Reading a minibinder's interface with an acetyltransferase

The starting design is a 91-residue helical minibinder that lays its first helix, a loop and parts of two more helices against the [ribosomal protein bS18]-alanine N-acetyltransferase of Latilactobacillus.

Target: MIDDQPFYLARASQSDIPALIDIERSVYGGKTPWDRWAFASELSKRRTSIYLVLCQGSEVVAFVGAWFSTNEAHIANIAVRPSFQKRGIGHFLVHEVVALARDYPSQKITLEVRTGNTGAQSVYRRMGFKVVKTRRNYYVQEKEDAFSMCRILSQ

Starting design: MLSKEEREDRLMIFVYDYVKRNHPEIVLGPFMFNPRKQTPYEKAKEAAFEVLKEVKGIEDEEEQEKAFKKIFKERFKKLYPELKEELKKNQ

Folding the sequences together gives this model.
């Protein structure tokens, strides 16, 4: 669970796009890997692409987006505003996407995590994810590999 | 009737959707991001903006959109081998 702060979770809407872009700028050094057109497209799909925003008051502090099919749910984008990081928000958002994937239903859910991020890996393993593939140089900026982790949901 | 900005946004959404559907590796997550280089997706967008300039003079909205999509697909097909090679060099 998120700390005792009064947060709420909602589906992202087109009006949230400026906030999503702002969060990306804060996380990725002023650049935005996903732009307004990518977000507009993904938010318009409603069933096969779902974005959730976590808000405190009127401020969007984090988001997660995932692509859904019956074979697989895939976490495509997740970001937490720096001032709210290291408070379990990222892991909370993954937990919520797992629930959406079960309701879809998807047979499995996947994500990528840095090979050096052993803390997140440990949390994901406790959530039932297992490493299924190593992707070399997935994080090009840091020249760091990623693990693709997968959790089977077919129960 | 769509505004000029709304029409441009619709065309750029088409660009994202086309690239994602045909070559999803070009638009995959922020984790393949090098801040000192244009990303492959940024290069595809640059090509799309060039095509917008080329079709600017077409008066009919439906004809302009049709021309944009045709020219962008052709331009992207020529660009893609370069983008693919860039992705391989970072693996």
């Amino acid at each position: 669970m998120i700390d005792d702060q009064p947060f709420y979770l909602a589906r992202a809407s087109q009006s949230d796009i400026p906030a999503l872009i702002d969060i990306e700028r804060s996380v990725y050094g002023g650049k935005t890997p996903w732009d307004r057109w990518a977000f507009a497209s993904e938010l318009s799909k409603r069933r096969t692409s779902i974005y959730l925003v976590l808000c405190q008051g009127s401020e969007v502090v984090a988001f997660v987006g995932a692509w859904f099919s019956t074979n697989e749910a895939h976490i495509a984008n997740i970001a937490v505003r720096p001032s709210f990081q290291k408070r379990g928000i990222g892991h909370f958002l993954v937990h919520e996407v797992v629930a959406l994937a079960r309701d879809y239903p998807s047979q499995k859910i996947t994500l990528e995590v840095r090979t050096g991020n052993t803390g997140a890996q440990s949390v994901y393993r406790r959530m039932g994810f297992k490493v299924v593939k190593t992707r070399r140089n997935y994080y090009v900026q840091e020249k760091e590999d990623a693990f693709s982790m997968c959790r089977i949901l077919s129960q | 009737m769509l505004s000029k900005e709304e029409r441009e946004d619709r065309l750029m959404i088409f660009v994202y959707d086309y690239v994602k559907r045909n070559h999803p590796e070009i638009v995959l997550g922020p984790f393949m991001f090098n801040p000192r280089k244009q990303t492959p997706y940024e290069k595809a967008k640059e090509a799309a903006f060039e095509v917008l300039k080329e079709v600017k003079g077409i008066e009919d909205e439906e004809e302009q959109e049709k021309a944009f999509k045709k020219i962008f697909k052709e331009r992207f097909k020529k660009l893609y081998p370069e983008l693919k090679e860039e992705l391989k060099k970072n693996q």

All structures and outcomes here are a model's predictions, plausible but untested by experiment.

Binder residues D9, M12 and I13 in helix 1 join K45 and F49 in helix 3 around target W37. Binder Y16, D17 and K20 make polar contacts with target S41, E42 and K45, and binder Y41 hydrogen-bonds to target D35. Below, residues belong to the binder unless marked as the target's. Each candidate is built on the current lead, the best design so far.

The first candidate combines K20Y with the loop substitution P30E. K20 forms a salt bridge with target E42, and P30 rests on target Y28, P33 and N77. Set against the starting design, predicted affinity comes out about even, so neither is kept. The pose shifts and Y20 loses the bridge, perhaps offset by relief from repulsion with target K45.

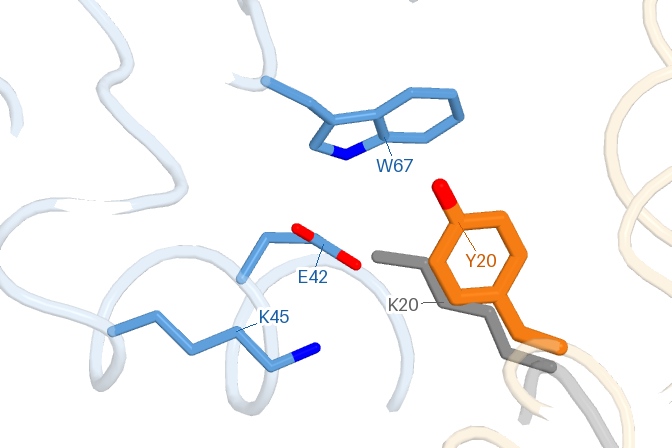
K20Y beside target E42, K45 and W67, with the old side chain gray, the new one orange and target residues blue. Throughout, dashed lines are the polar contacts of just the one model drawn; the description keeps to bonds found in a majority of the models.

Next, P30I replaces the same proline, while F31G removes a ring that grazes target Y138 and Y139. It would seem that the pair leaves predicted affinity higher, and this becomes the current lead. I30 brushes target P33 and W34, and G31 only just reaches target P33. Such light contacts do not explain the gain, though the loop may settle more easily.

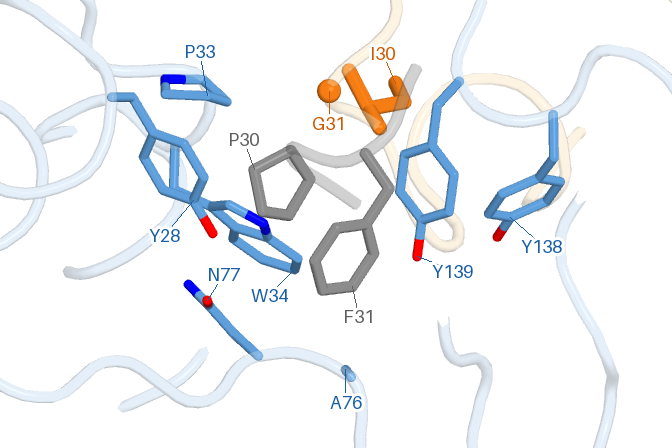
P30I and F31G near target Y28, P33, W34 and Y138.

L28F changes a helix 2 leucine lying against target W67 and H74, and G31F restores the ring at the glycine beside target P33. Under these substitutions, computed affinity moves downward. F28 keeps only target W67, while F31 meets target P33 and W34. Lost contact at 28 or a crowded loop could be responsible.

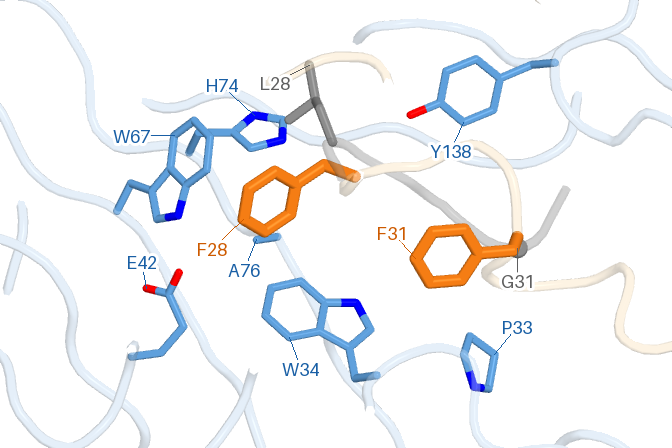
L28F and G31F with target P33, W34, W67 and H74.

I13M, K20R and F49A come together. I13 and F49 flank target W37, and K20 touches target E42 and W67. With all three in place, modelled binding is weaker than for the current lead. M13 and R20 preserve those contacts, but A49 loses its own, so uncovering the target's tryptophan is a likely cost.

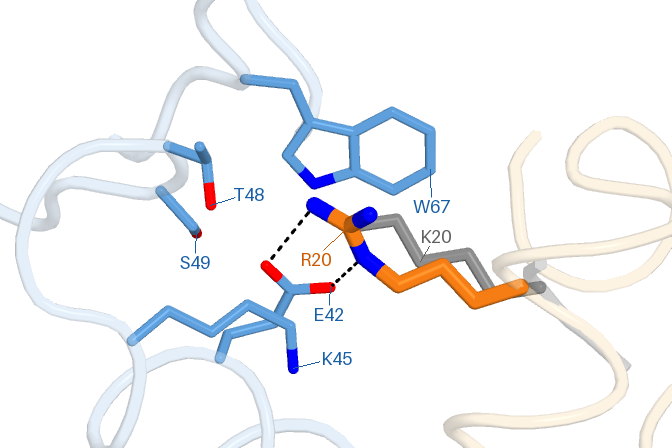
K20R among target E42, K45 and W67.

R36D in the loop and R75K in helix 4 alter residues with no lasting hold on the target. This candidate's predicted affinity comes out ahead, and both are carried forward. Neither new side chain engages the target either, so contacts offer no explanation.

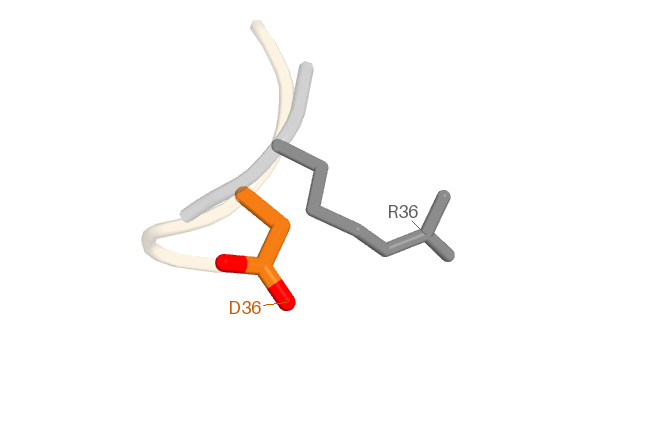
R36D, with no target residue near enough to draw.

I13Y changes a residue nestled against target W37, A40 and S41, and Q91G trims the terminal residue, which skims target R135 and R136. The pair appears to leave predicted affinity far lower. Y13 loses target S41, while G91 sits much as before. A bulky ring probably fits poorly where isoleucine packs.

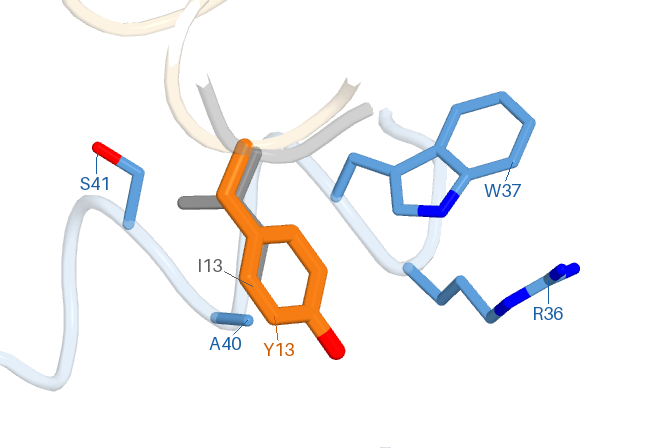
I13Y against target W37, A40 and S41.

Now consider Y16W, I30E and Y41W. Y16 lies on target A38, S41 and E42, I30 on target P33 and W34, and Y41 on target D35. Under this trio, computed affinity moves sharply downward. Both tryptophans still hydrogen-bond to the acids but no longer pack against them, and E30 disengages. Hydrogen bonds alone may not replace a close fit.

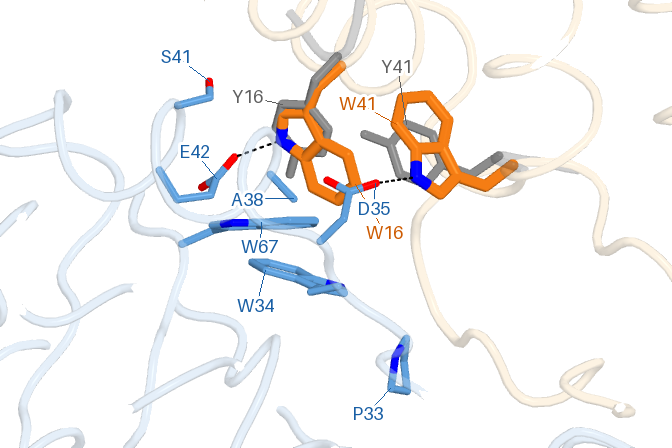
Y16W and Y41W around target W34, D35, A38 and E42.

F33L changes a loop residue touching target K31, P33 and Q141, while N90Q changes a helix 4 residue grazing target R136, N137 and V140. With both in place, expected binding is about the same, and the current lead stays. L33 gives up target Q141, backbone hydrogen bond included, and Q90 leans on target V140. These changes may be minor, or may cancel.

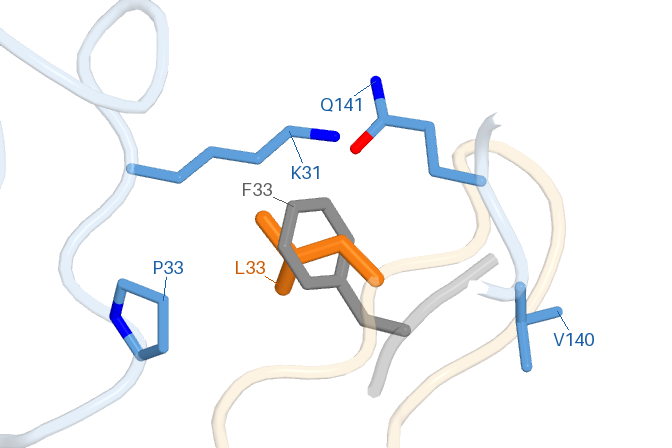
F33L near target K31, P33 and Q141.

Another candidate pairs I30E with K45R. I30 covers target P33 and W34, while K45 bridges to target D35 and lies along target W37. Predicted affinity comes out far behind the current lead. R45 keeps both partners, but the pose shifts and E30 meets target R135 and Y138. Its new salt bridge apparently cannot repay the lost nonpolar packing.

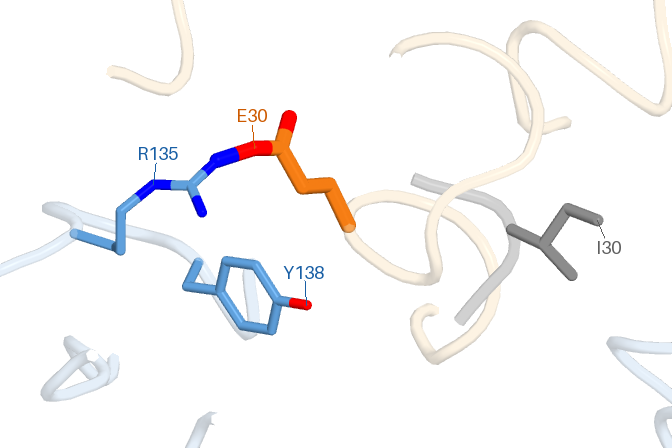
I30E by target R135 and Y138, with the old binder overlaid on the new pose.

K20N, V27T and I30F alter the lysine paired with target E42, a helix 2 valine on target W67, and the isoleucine on target P33 and W34. They would seem to leave modelled affinity lower. N20 loses the salt bridge, T27 lets go, and F30 turns to target N77. D17 also loses its bridge to target K45, so several losses probably add up.

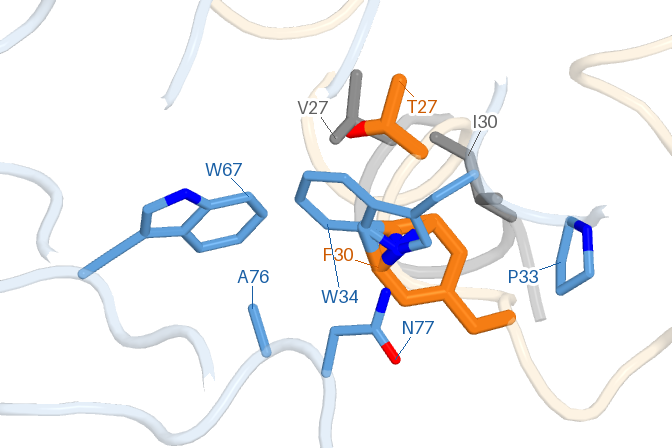
I30F and V27T with target P33, W34, W67 and N77.

Y41K replaces the tyrosine bonded to target D35, and N90T the asparagine lightly touching target R136. Under these substitutions, predicted affinity falls steeply. K41 and T90 hydrogen-bond to the target backbone at P33 and R136, respectively. Despite its charge, K41 does not pair with target D35, and losing the ring there is the likelier cause.

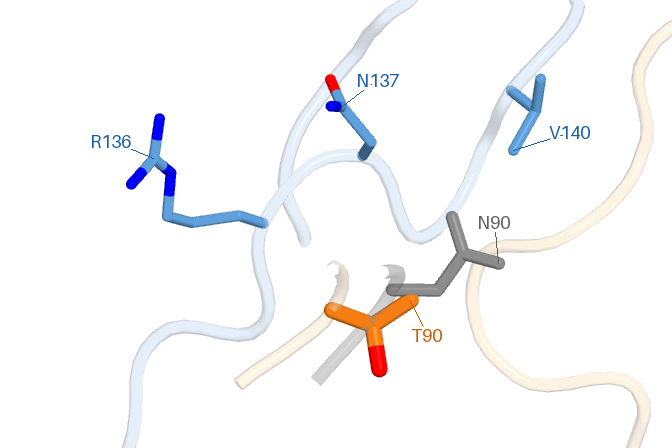
N90T beside target R136, N137 and V140.

In the loop, M32E and N34F change residues resting on target Y138 and V140, respectively. With both in place, computed binding roughly matches the current lead, which is retained. Each new side chain keeps the same partner, suggesting tolerance of quite different chemistry.

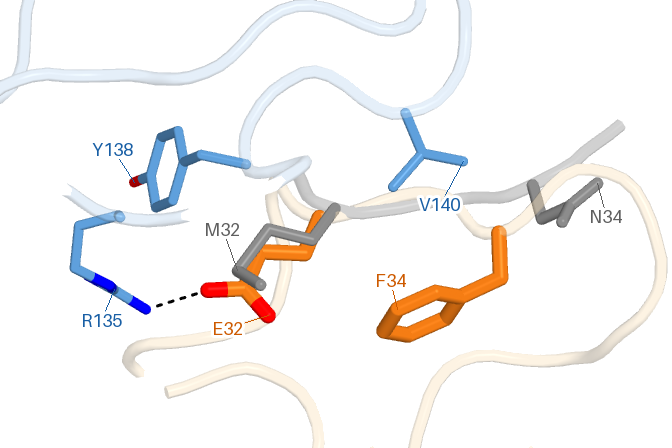
N34F and M32E near target Y138 and V140.

M12L, L28N and F33N alter contacts with target W37, target W67, and target K31, P33 and Q141, respectively. Predicted affinity comes out about even, and none is kept. L12 and N28 hold their partners while N33 detaches, which suggests, as F33L does, that this ring contributes little.

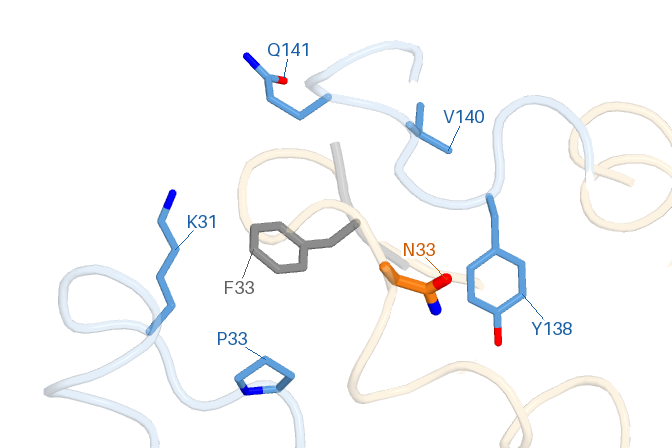
F33N with target K31, P33 and Q141.

K20R, L28R and N90H change the lysine bridging to target E42, the leucine on target W67 and the asparagine skimming target N137. It would seem that they leave predicted affinity higher, and all three enter the current lead. R20 keeps its bridge, and H90 hydrogen-bonds to the backbone of target N137. R28 still lies on target W67 but adds a salt bridge to target E72 and a hydrogen bond to target H74. Arginine's long stem and charged tip plausibly suit this mixed patch, although no candidate isolates it.

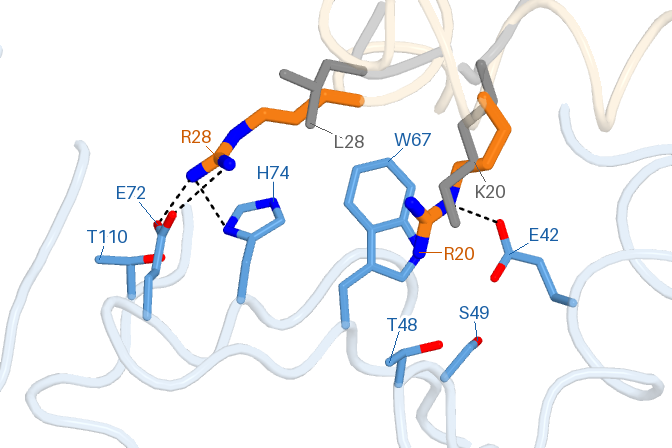
L28R and K20R among target E42, W67, E72 and H74.

D9Y replaces an aspartate that pairs with target R36 and hydrogen-bonds to target W37, while Y41L replaces the tyrosine on target D35. Under the pair, expected affinity moves far downward. Y9 lies against target R36, W37 and A40 without either polar bond, and L41 loses touch. Both losses may matter.

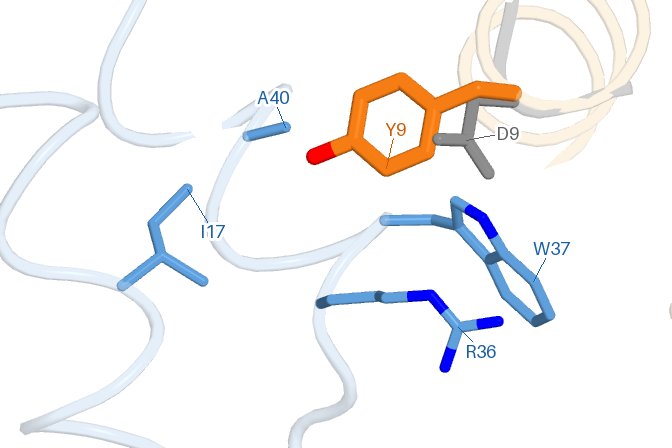
D9Y beside target R36, W37 and A40.

The best design overall carries K20R, L28R, P30I, F31G, R36D, R75K and N90H. It is predicted to bind far better than the start, with a confidently modelled interface.

Final design: MLSKEEREDRLMIFVYDYVRRNHPEIVRGIGMFNPDKQTPYEKAKEAAFEVLKEVKGIEDEEEQEKAFKKIFKEKFKKLYPELKEELKKHQ

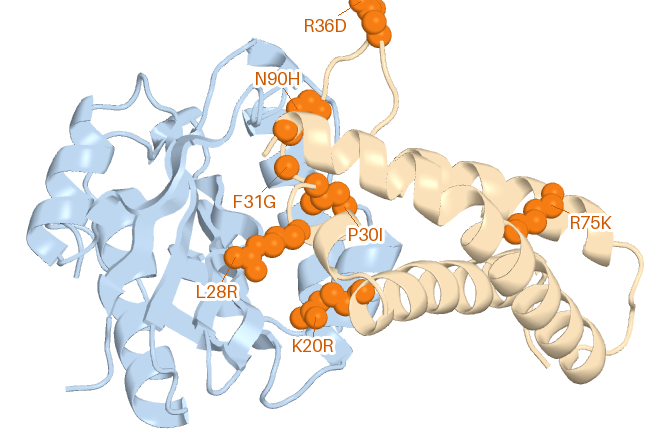
The final complex, with the target pale blue, the binder pale orange and side chains that differ from the start as orange spheres.

The predictions favor enclosing target W37 with nonpolar side chains at binder positions 12, 13 and 49, bordered by matched charges: D9 with target R36, D17 with target K45, a basic residue at 20 with target E42, and K45 with target D35. They also favor tyrosines at 16 and 41 that both pack and hydrogen-bond, V27 and R28 over target W67, and isoleucine followed by glycine beside target P33 and W34. Positions 32 to 34 look permissive.

Because the substitutions come in groups, individual blame remains an inference. Still, the predictions argue against a ring at 9 or 13, a small residue at 49 and glutamate in place of I30, and every candidate that replaces Y41 fares far worse.